The target is a C-type lysozyme inhibitor domain-containing protein from Pseudomonadota.

Target sequence, possibly a single domain: MDWGGRWLGPEGTYLEVSGGPGTYSITVRNLDGPRSFDAKAGSGTLVFVRDGTVETIRRGNGTDTGMKWLADKRDCLIVKAGEGYCRG

Starting nanobody, numbered sequentially like the target: QVQLVQSGGGLVQAGGSLRLSCAASVRLSSLYMIGWYRQAPGKQRELVADINKRGKTNYADSGKGRFTISRDNAKNTVYLQMNRLKPEDTAVYYCHAAFKSSPDGEAWGQGTQVTVSS

The two are predicted to dock like this:
Amino acid sequence: MDWGGRWLGPEGTYLEVSGGPGTYSITVRNLDGPRSFDAKAGSGTLVFVRDGTVETIRRGNGTDTGMKWLADKRDCLIVKAGEGYCRG
Amino acid sequence: QVQLVQSGGGLVQAGGSLRLSCAASVRLSSLYMIGWYRQAPGKQRELVADINKRGKTNYADSGKGRFTISRDNAKNTVYLQMNRLKPEDTAVYYCHAAFKSSPDGEAWGQGTQVTVSS
């Protein structure tokens, strides 16, 4: 599964995935600045801890993100409702 | 649309410095993100550094501590100061901006060759 590279969110935000296989580095870039996390691959997921919460990233389409600016995208990472990043 | 016009670059010996410039056709305050990517022969285009609307910077590990992104809002220009250059910094450098809420709203500069000789 190809997690690697930059995934684009709204308003210039992005999520960048590097490393692998099995263990990845994730940089989440938003208006508050960049934050980096170590992530581990699961069965079709990437799992990391942010602010004490276990976050599980899944593949999906833009409507799965709940974000109107991504609704027409077909290849996305969904971190949670309201937070997604897409390529197509 | 947004136009990004690059200047700077060229040939430099290892250990040297260069400053790249990127002038935007709009006020920098109207951009969500502006920064620099690079692409070396046979490699994928990669982030070098960017700065968002709030002035928060991000640096890729490859240039962290050696490269500095800055902006001059009065001139609508962003800069990349590159110090202690290494041959592995040889690449075409591209200015990039995100100017719309939709991720489709990206603009790229024309590219500038940086060559670092050993």

All structures and binding outcomes here are computed predictions, not assay results.

## Round 1: Positions 57 and 102

The binder receives Thr57→Glu/Ser102→Phe. Thr57, in CDR2, only grazes the target's Arg29 and Pro34, and Ser102, in CDR3, brushes its Trp69. The pair ranks far worse than the starting design, which remains the incumbent, or best so far. No reliable pose emerges, so neither the added charge nor the added bulk can be singled out.

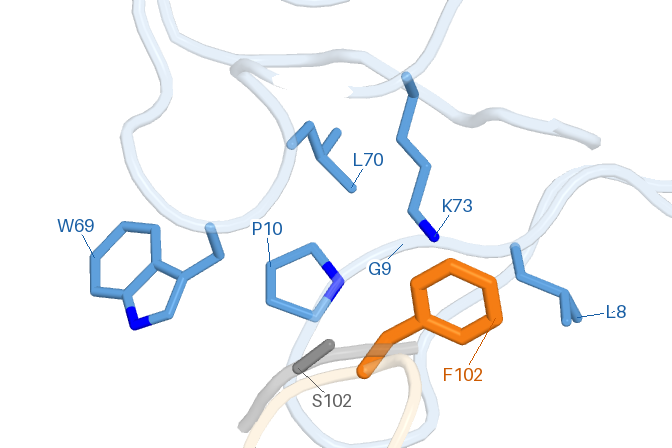
Ser102→Phe near target Trp69 and Leu70, with the old side chain gray, the new one orange and target residues blue. Throughout, dashed lines are the polar contacts of just the one model drawn; only those that persist from model to model count as bonds in the text.

## Round 2: Position 101

Ser101→Arg changes a CDR3 residue that makes a backbone-to-backbone hydrogen bond with the target's Glu11 and packs against its Trp69. The variant is a better predicted binder and becomes the incumbent. Arginine keeps those contacts and adds both packing and a salt bridge with Glu11. A long, positive side chain probably suits this acidic target loop better than a short, neutral one.

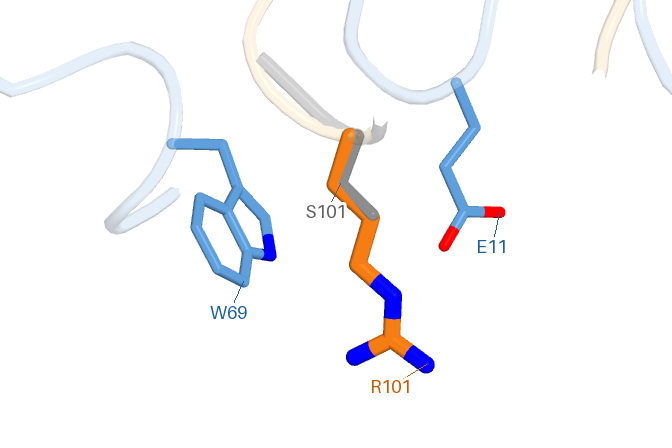
Ser101→Arg with target Glu11 and Trp69.

## Round 3: Position 104

Asp104→Gly removes a CDR3 carboxylate that forms a salt bridge with the target's Lys73 but also lies near its like-charged Asp72. The mutation is expected to hurt badly and is discarded. Glycine holds no steady contact, and binder Glu106 loses its bridge to target Arg6. Attraction to Lys73 seems to outweigh repulsion from Asp72, and glycine may also loosen the loop.

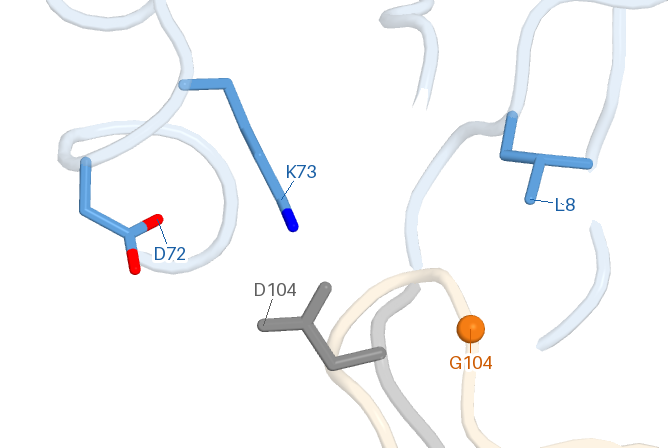
Asp104→Gly with target Leu8, Asp72 and Lys73.

## Round 4: Position 52

Next comes Asn52→Asp in CDR2, where the asparagine packs against the target's Arg29 and hydrogen-bonds to the backbone of its Asn30 and Leu31. The variant ranks about level with the incumbent, which stays. Aspartate trades those hydrogen bonds for a salt bridge with Arg29, while binder Arg54 loses its bridge to target Asp32. The gains and losses plausibly cancel.

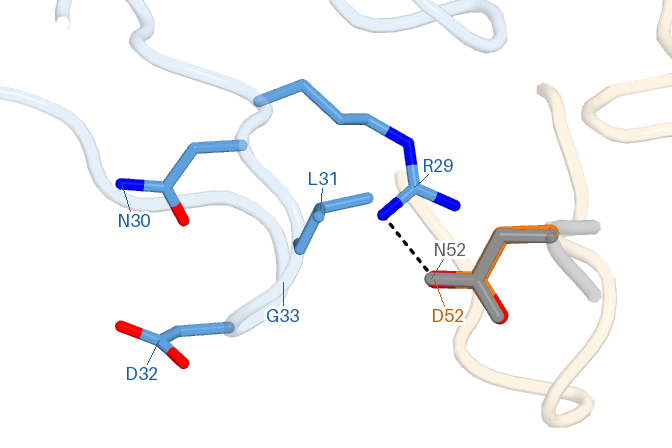
Asn52→Asp beside the target segment from Arg29 to Gly33.

## Round 5: Position 54

Arg54→Gly removes a CDR2 side chain that lies against the target's Leu31 and pairs with its Asp32. This design underperforms heavily in silico and is dropped. Glycine makes no lasting contact, and binder Asp50 also loses its hydrogen bond to target Tyr14. Arginine offers a hydrocarbon stem to the leucine and a charged tip to the aspartate, which may steady CDR2 as a whole.

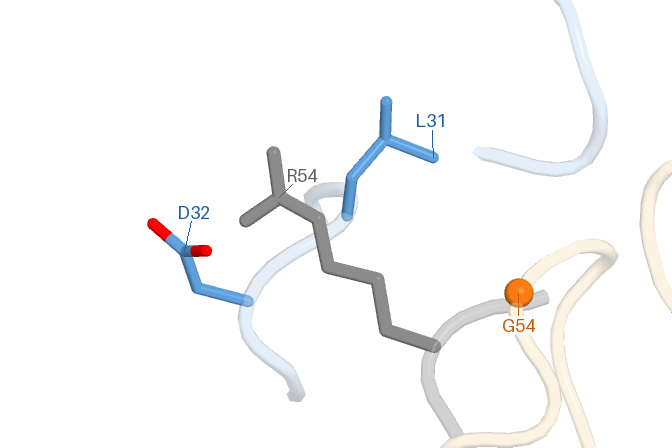
Arg54→Gly with target Leu31 and Asp32.

## Round 6: Position 32

Tyr32→Phe takes the hydroxyl off a CDR1 ring that packs against the target's Glu11. The variant comes out far behind in the prediction, so tyrosine stays. Phenylalanine still touches Glu11, but binder Met33, Asp50 and Asn52 lose contacts with target Gly12, Tyr14 and Arg29, respectively. The hydroxyl had no evident bond to the target, so the local contacts do not explain so large an effect.

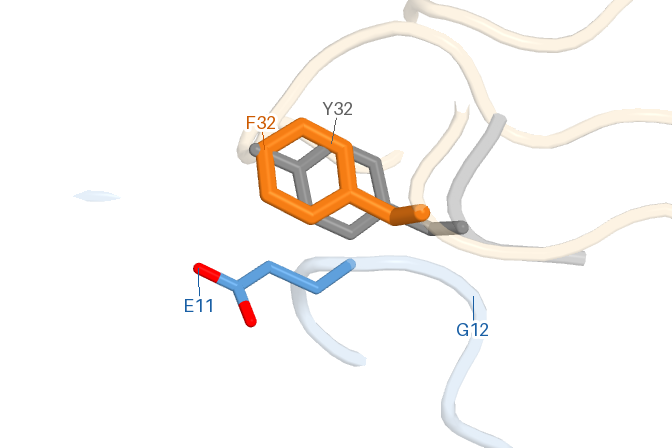
Tyr32→Phe with target Glu11 and Gly12.

## Round 7: Positions 52 and 106

The mutations are Asn52→Ser/Glu106→Gln. Asn52 touches the target's Arg29 and the backbone of its Asn30 and Leu31, while Glu106, in CDR3, forms a salt bridge with its Arg6. The pair outperforms the incumbent in silico, and both mutations are carried forward.

Ser52 packs against Leu31 and hydrogen-bonds to its backbone, and binder Arg54 and Lys56 gain packing against target Asp32. Gln106 gives up the Arg6 bridge and merely skims target Leu8. The smaller serine may let CDR2 settle closer, although neither mutation is tested alone.

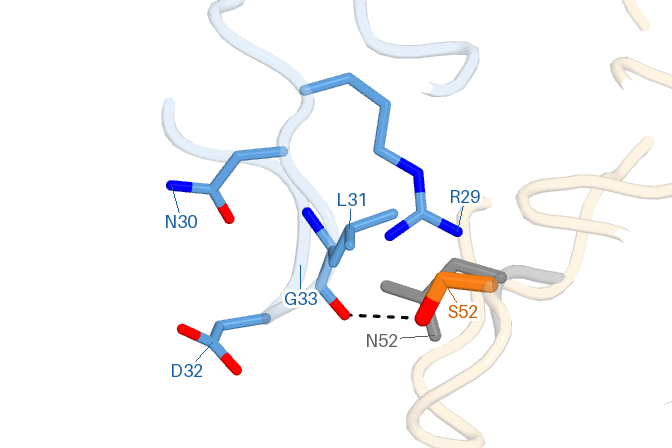
Asn52→Ser beside target Arg29, Leu31 and Asp32.

## Round 8: Positions 50 and 101

This round tries Asp50→Thr/Arg101→Thr. Asp50, in CDR2, hydrogen-bonds to the target's Tyr14 and engages its Arg29 through a salt bridge and a backbone hydrogen bond. Arg101 holds the target's Glu11 and rests against its Trp69. The result is a much poorer predicted binder and is rejected. The complex has no dependable pose. Removing complementary charges from both CDRs is a likely cause, but their shares cannot be separated.

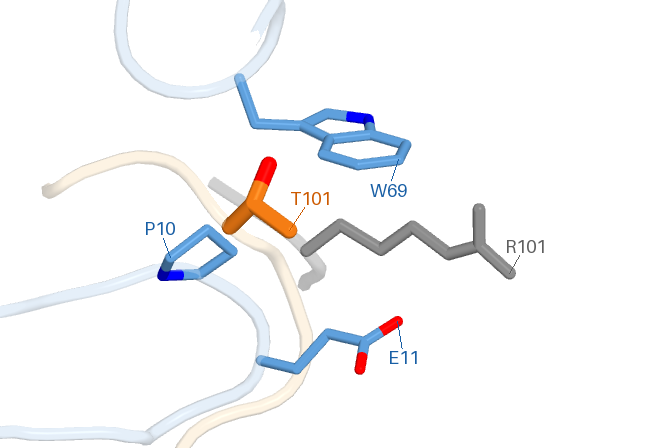
Arg101→Thr near target Pro10, Glu11 and Trp69, with the variant laid onto the earlier design's pose.

## Round 9: Positions 58 and 102

Asn58→Phe/Ser102→Tyr introduces two aromatic rings. Asn58, in CDR2, hydrogen-bonds to the target's Tyr14 and packs against its Arg29 and Pro34, whereas Ser102 scarcely reaches its Trp69. The design ranks far worse, leaving the incumbent in place. Tyr102 now packs against Trp69, but Phe58 retains only Pro34. Losing the amide's bond to Tyr14 may be costly, though bulk at 102 could also contribute.

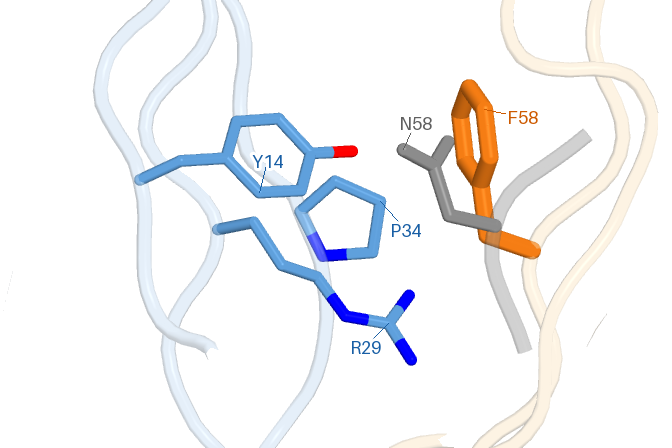
Asn58→Phe with target Tyr14, Arg29 and Pro34.

## Round 10: Positions 33 and 52

In Met33→Leu/Ser52→Asp, the CDR1 methionine being replaced packs against the target's Gly12 and Arg29, and the serine engages its Leu31. Together the mutations are expected to hurt greatly, and neither is kept. Leu33 preserves methionine's contacts, but Asp52 finds no stable partner and binder Arg54 loses its packing against target Leu31 and Asp32. Aspartate was tolerated in round 4, so the cost may reflect losing serine, the branched leucine next door, or both.

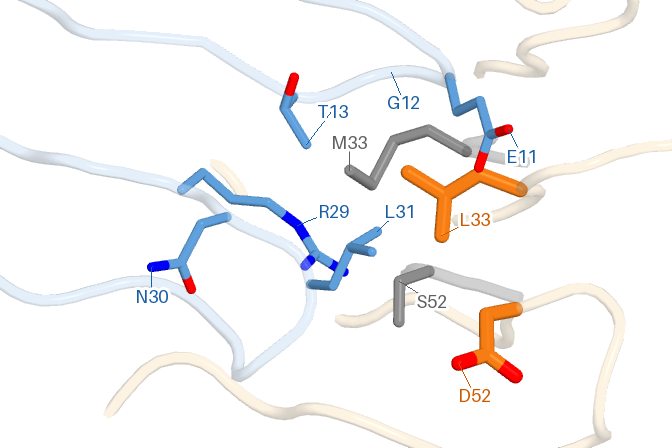
Met33→Leu/Ser52→Asp with target Gly12, Arg29 and Leu31.

## Round 11: Positions 32 and 58

Tyr32→Arg/Asn58→Tyr replaces the ring beside the target's Glu11 and the amide that contacts its Tyr14, Arg29 and Pro34. The variant falls well behind in the prediction and is set aside. Arg32 gains a salt bridge with Glu11, and Tyr58 packs against target Gly33 and Pro34, but the pose shifts. Binder Met33 loses its contacts, and framework Tyr37 loses its hydrogen bond to target Arg6. The new salt bridge apparently cannot make up for the rearrangement, which either mutation might cause.

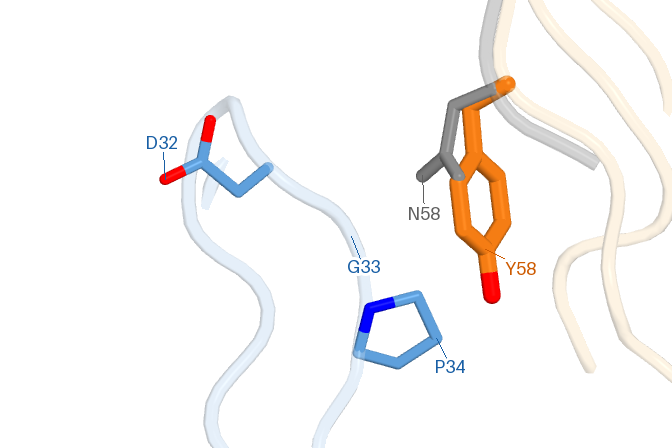
Asn58→Tyr with target Asp32, Gly33 and Pro34, with the old binder laid onto the new pose.

## Round 12: Position 102

Ser102→Lys lengthens a side chain that has only glancing contact with the target's Trp69. The mutation is expected to make little difference and is not adopted. Lysine packs against Trp69 and forms a salt bridge with target Asp72. Ordering a flexible side chain and stripping water from the charges may cost about as much as these contacts return.

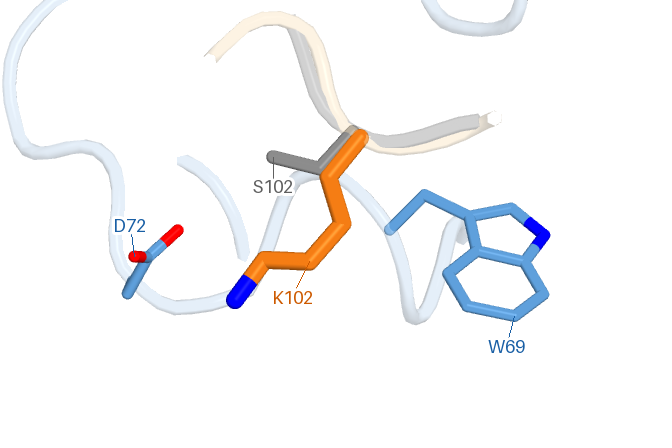
Ser102→Lys with target Trp69 and Asp72.

## Round 13: Position 104

Asp104→Val puts a nonpolar side chain in place of the carboxylate that pairs with the target's Lys73 near its Asp72. The variant is a poorer predicted binder, so aspartate stays. Valine only brushes Lys73. Like the larger loss with glycine, this suggests that the salt bridge is worth the nearby repulsion.

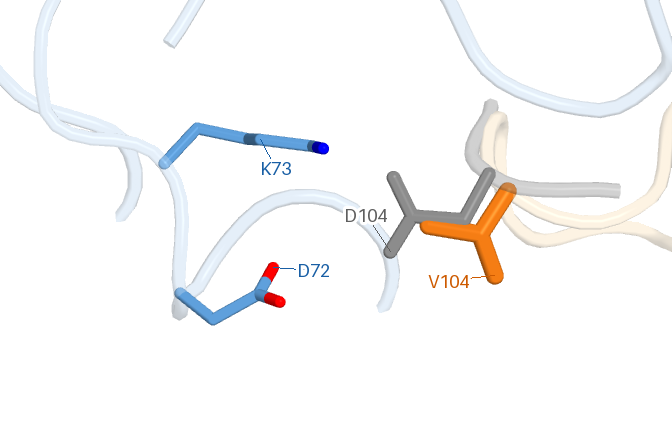
Asp104→Val with target Asp72 and Lys73.

## Round 14: Positions 32 and 101

Tyr32→Phe/Arg101→Lys alters two residues that touch the target's Glu11, with Arg101 also supplying a salt bridge to it and packing against target Trp69. The pair performs about as well as the incumbent in silico and does not replace it.

Phe32 still packs against Glu11. Lys101 keeps the backbone hydrogen bond and the packing but lacks the salt bridge, so side-chain length may matter at 101 as well as charge. Unlike round 6, this background tolerates Phe32, for reasons the contacts do not reveal.

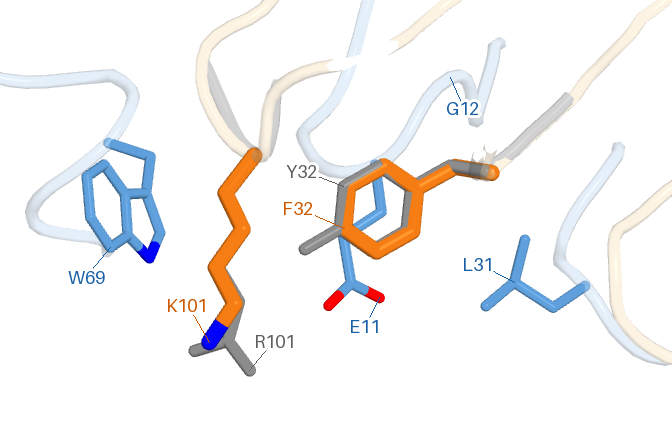
Tyr32→Phe/Arg101→Lys with target Glu11, Gly12 and Trp69.

## Round 15: Positions 52 and 103

The binder now receives Ser52→Arg/Pro103→Glu. Ser52 sits against the target's Leu31, and Pro103, in CDR3, packs against its Leu8 and Leu70. The design ranks much worse and is discarded. It yields no trustworthy pose. Arginine may crowd the CDR2 site, and glutamate would put a charge against nonpolar leucines while removing proline's rigidity, so either could be responsible.

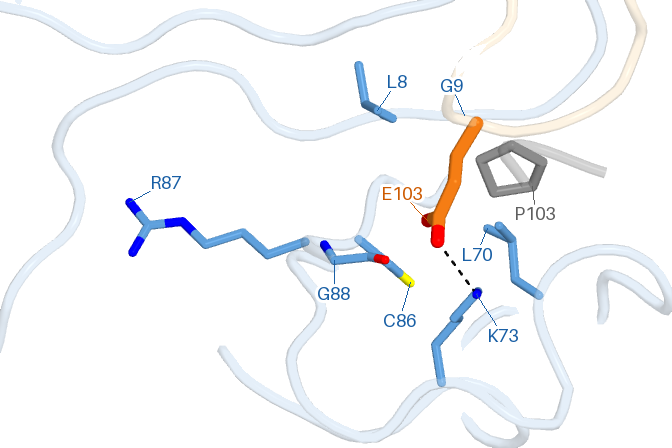
Pro103→Glu near target Leu8, Leu70 and Lys73.

## Round 16: Position 32

Tyr32→Ile swaps the ring packed against the target's Glu11 for a branched aliphatic side chain. The variant underperforms by a wide margin in silico and is not kept. No convincing pose is found. A flat ring may be needed to fit here or to shape CDR1, although the mixed results with phenylalanine show that a ring is not always enough.

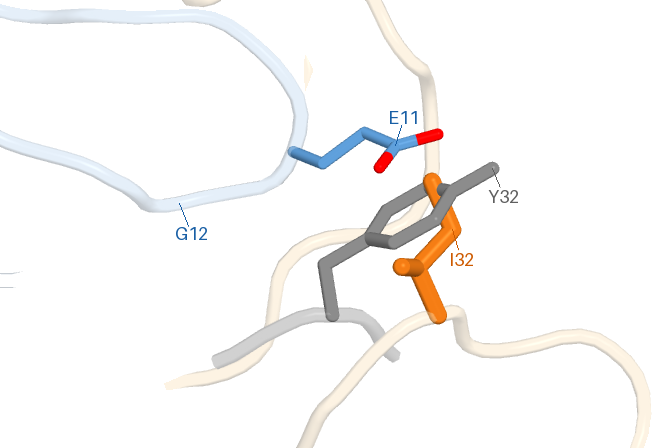
Tyr32→Ile with target Glu11 and Gly12.

## The overall best

The best design is the round 7 incumbent, carrying Asn52→Ser/Ser101→Arg/Glu106→Gln. It is a far better predicted binder than the start, and its interface is modelled with confidence.

Final sequence: QVQLVQSGGGLVQAGGSLRLSCAASVRLSSLYMIGWYRQAPGKQRELVADISKRGKTNYADSGKGRFTISRDNAKNTVYLQMNRLKPEDTAVYYCHAAFKRSPDGQAWGQGTQVTVSS

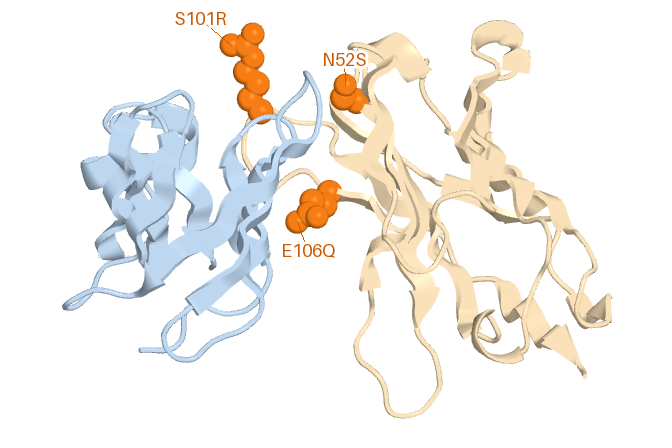
The final complex, with the target pale blue, the binder pale orange and the side chains that differ from the start as orange spheres.

## What this target wants

In CDR3, the predictions favor a long, positive side chain at 101 against the target's Glu11 and Trp69, and an acid at 104 facing its Lys73. Pro103 covers the target's Leu8 and Leu70. Extra contacts at 102 bring no predicted gain, and the bridge from 106 to target Arg6 appears dispensable.

In CDR2, they favor Arg54 against the target's Leu31 and Asp32, with a small polar residue at 52. Asp50 and Asn58 supply polar bonds around the target's Tyr14 and Arg29, though both are changed only alongside other mutations. Tyrosine is the safest choice at 32, while Met33 and framework Tyr37 complete the modelled interface at target Gly12, Arg29 and Arg6.

The predictions argue against glycine at 54 or 104, valine at 104 and isoleucine at 32. Less certainly, because the evidence comes from paired mutations, they disfavor aromatic rings at 58 or 102, arginine at 32 or 52, and glutamate at 103.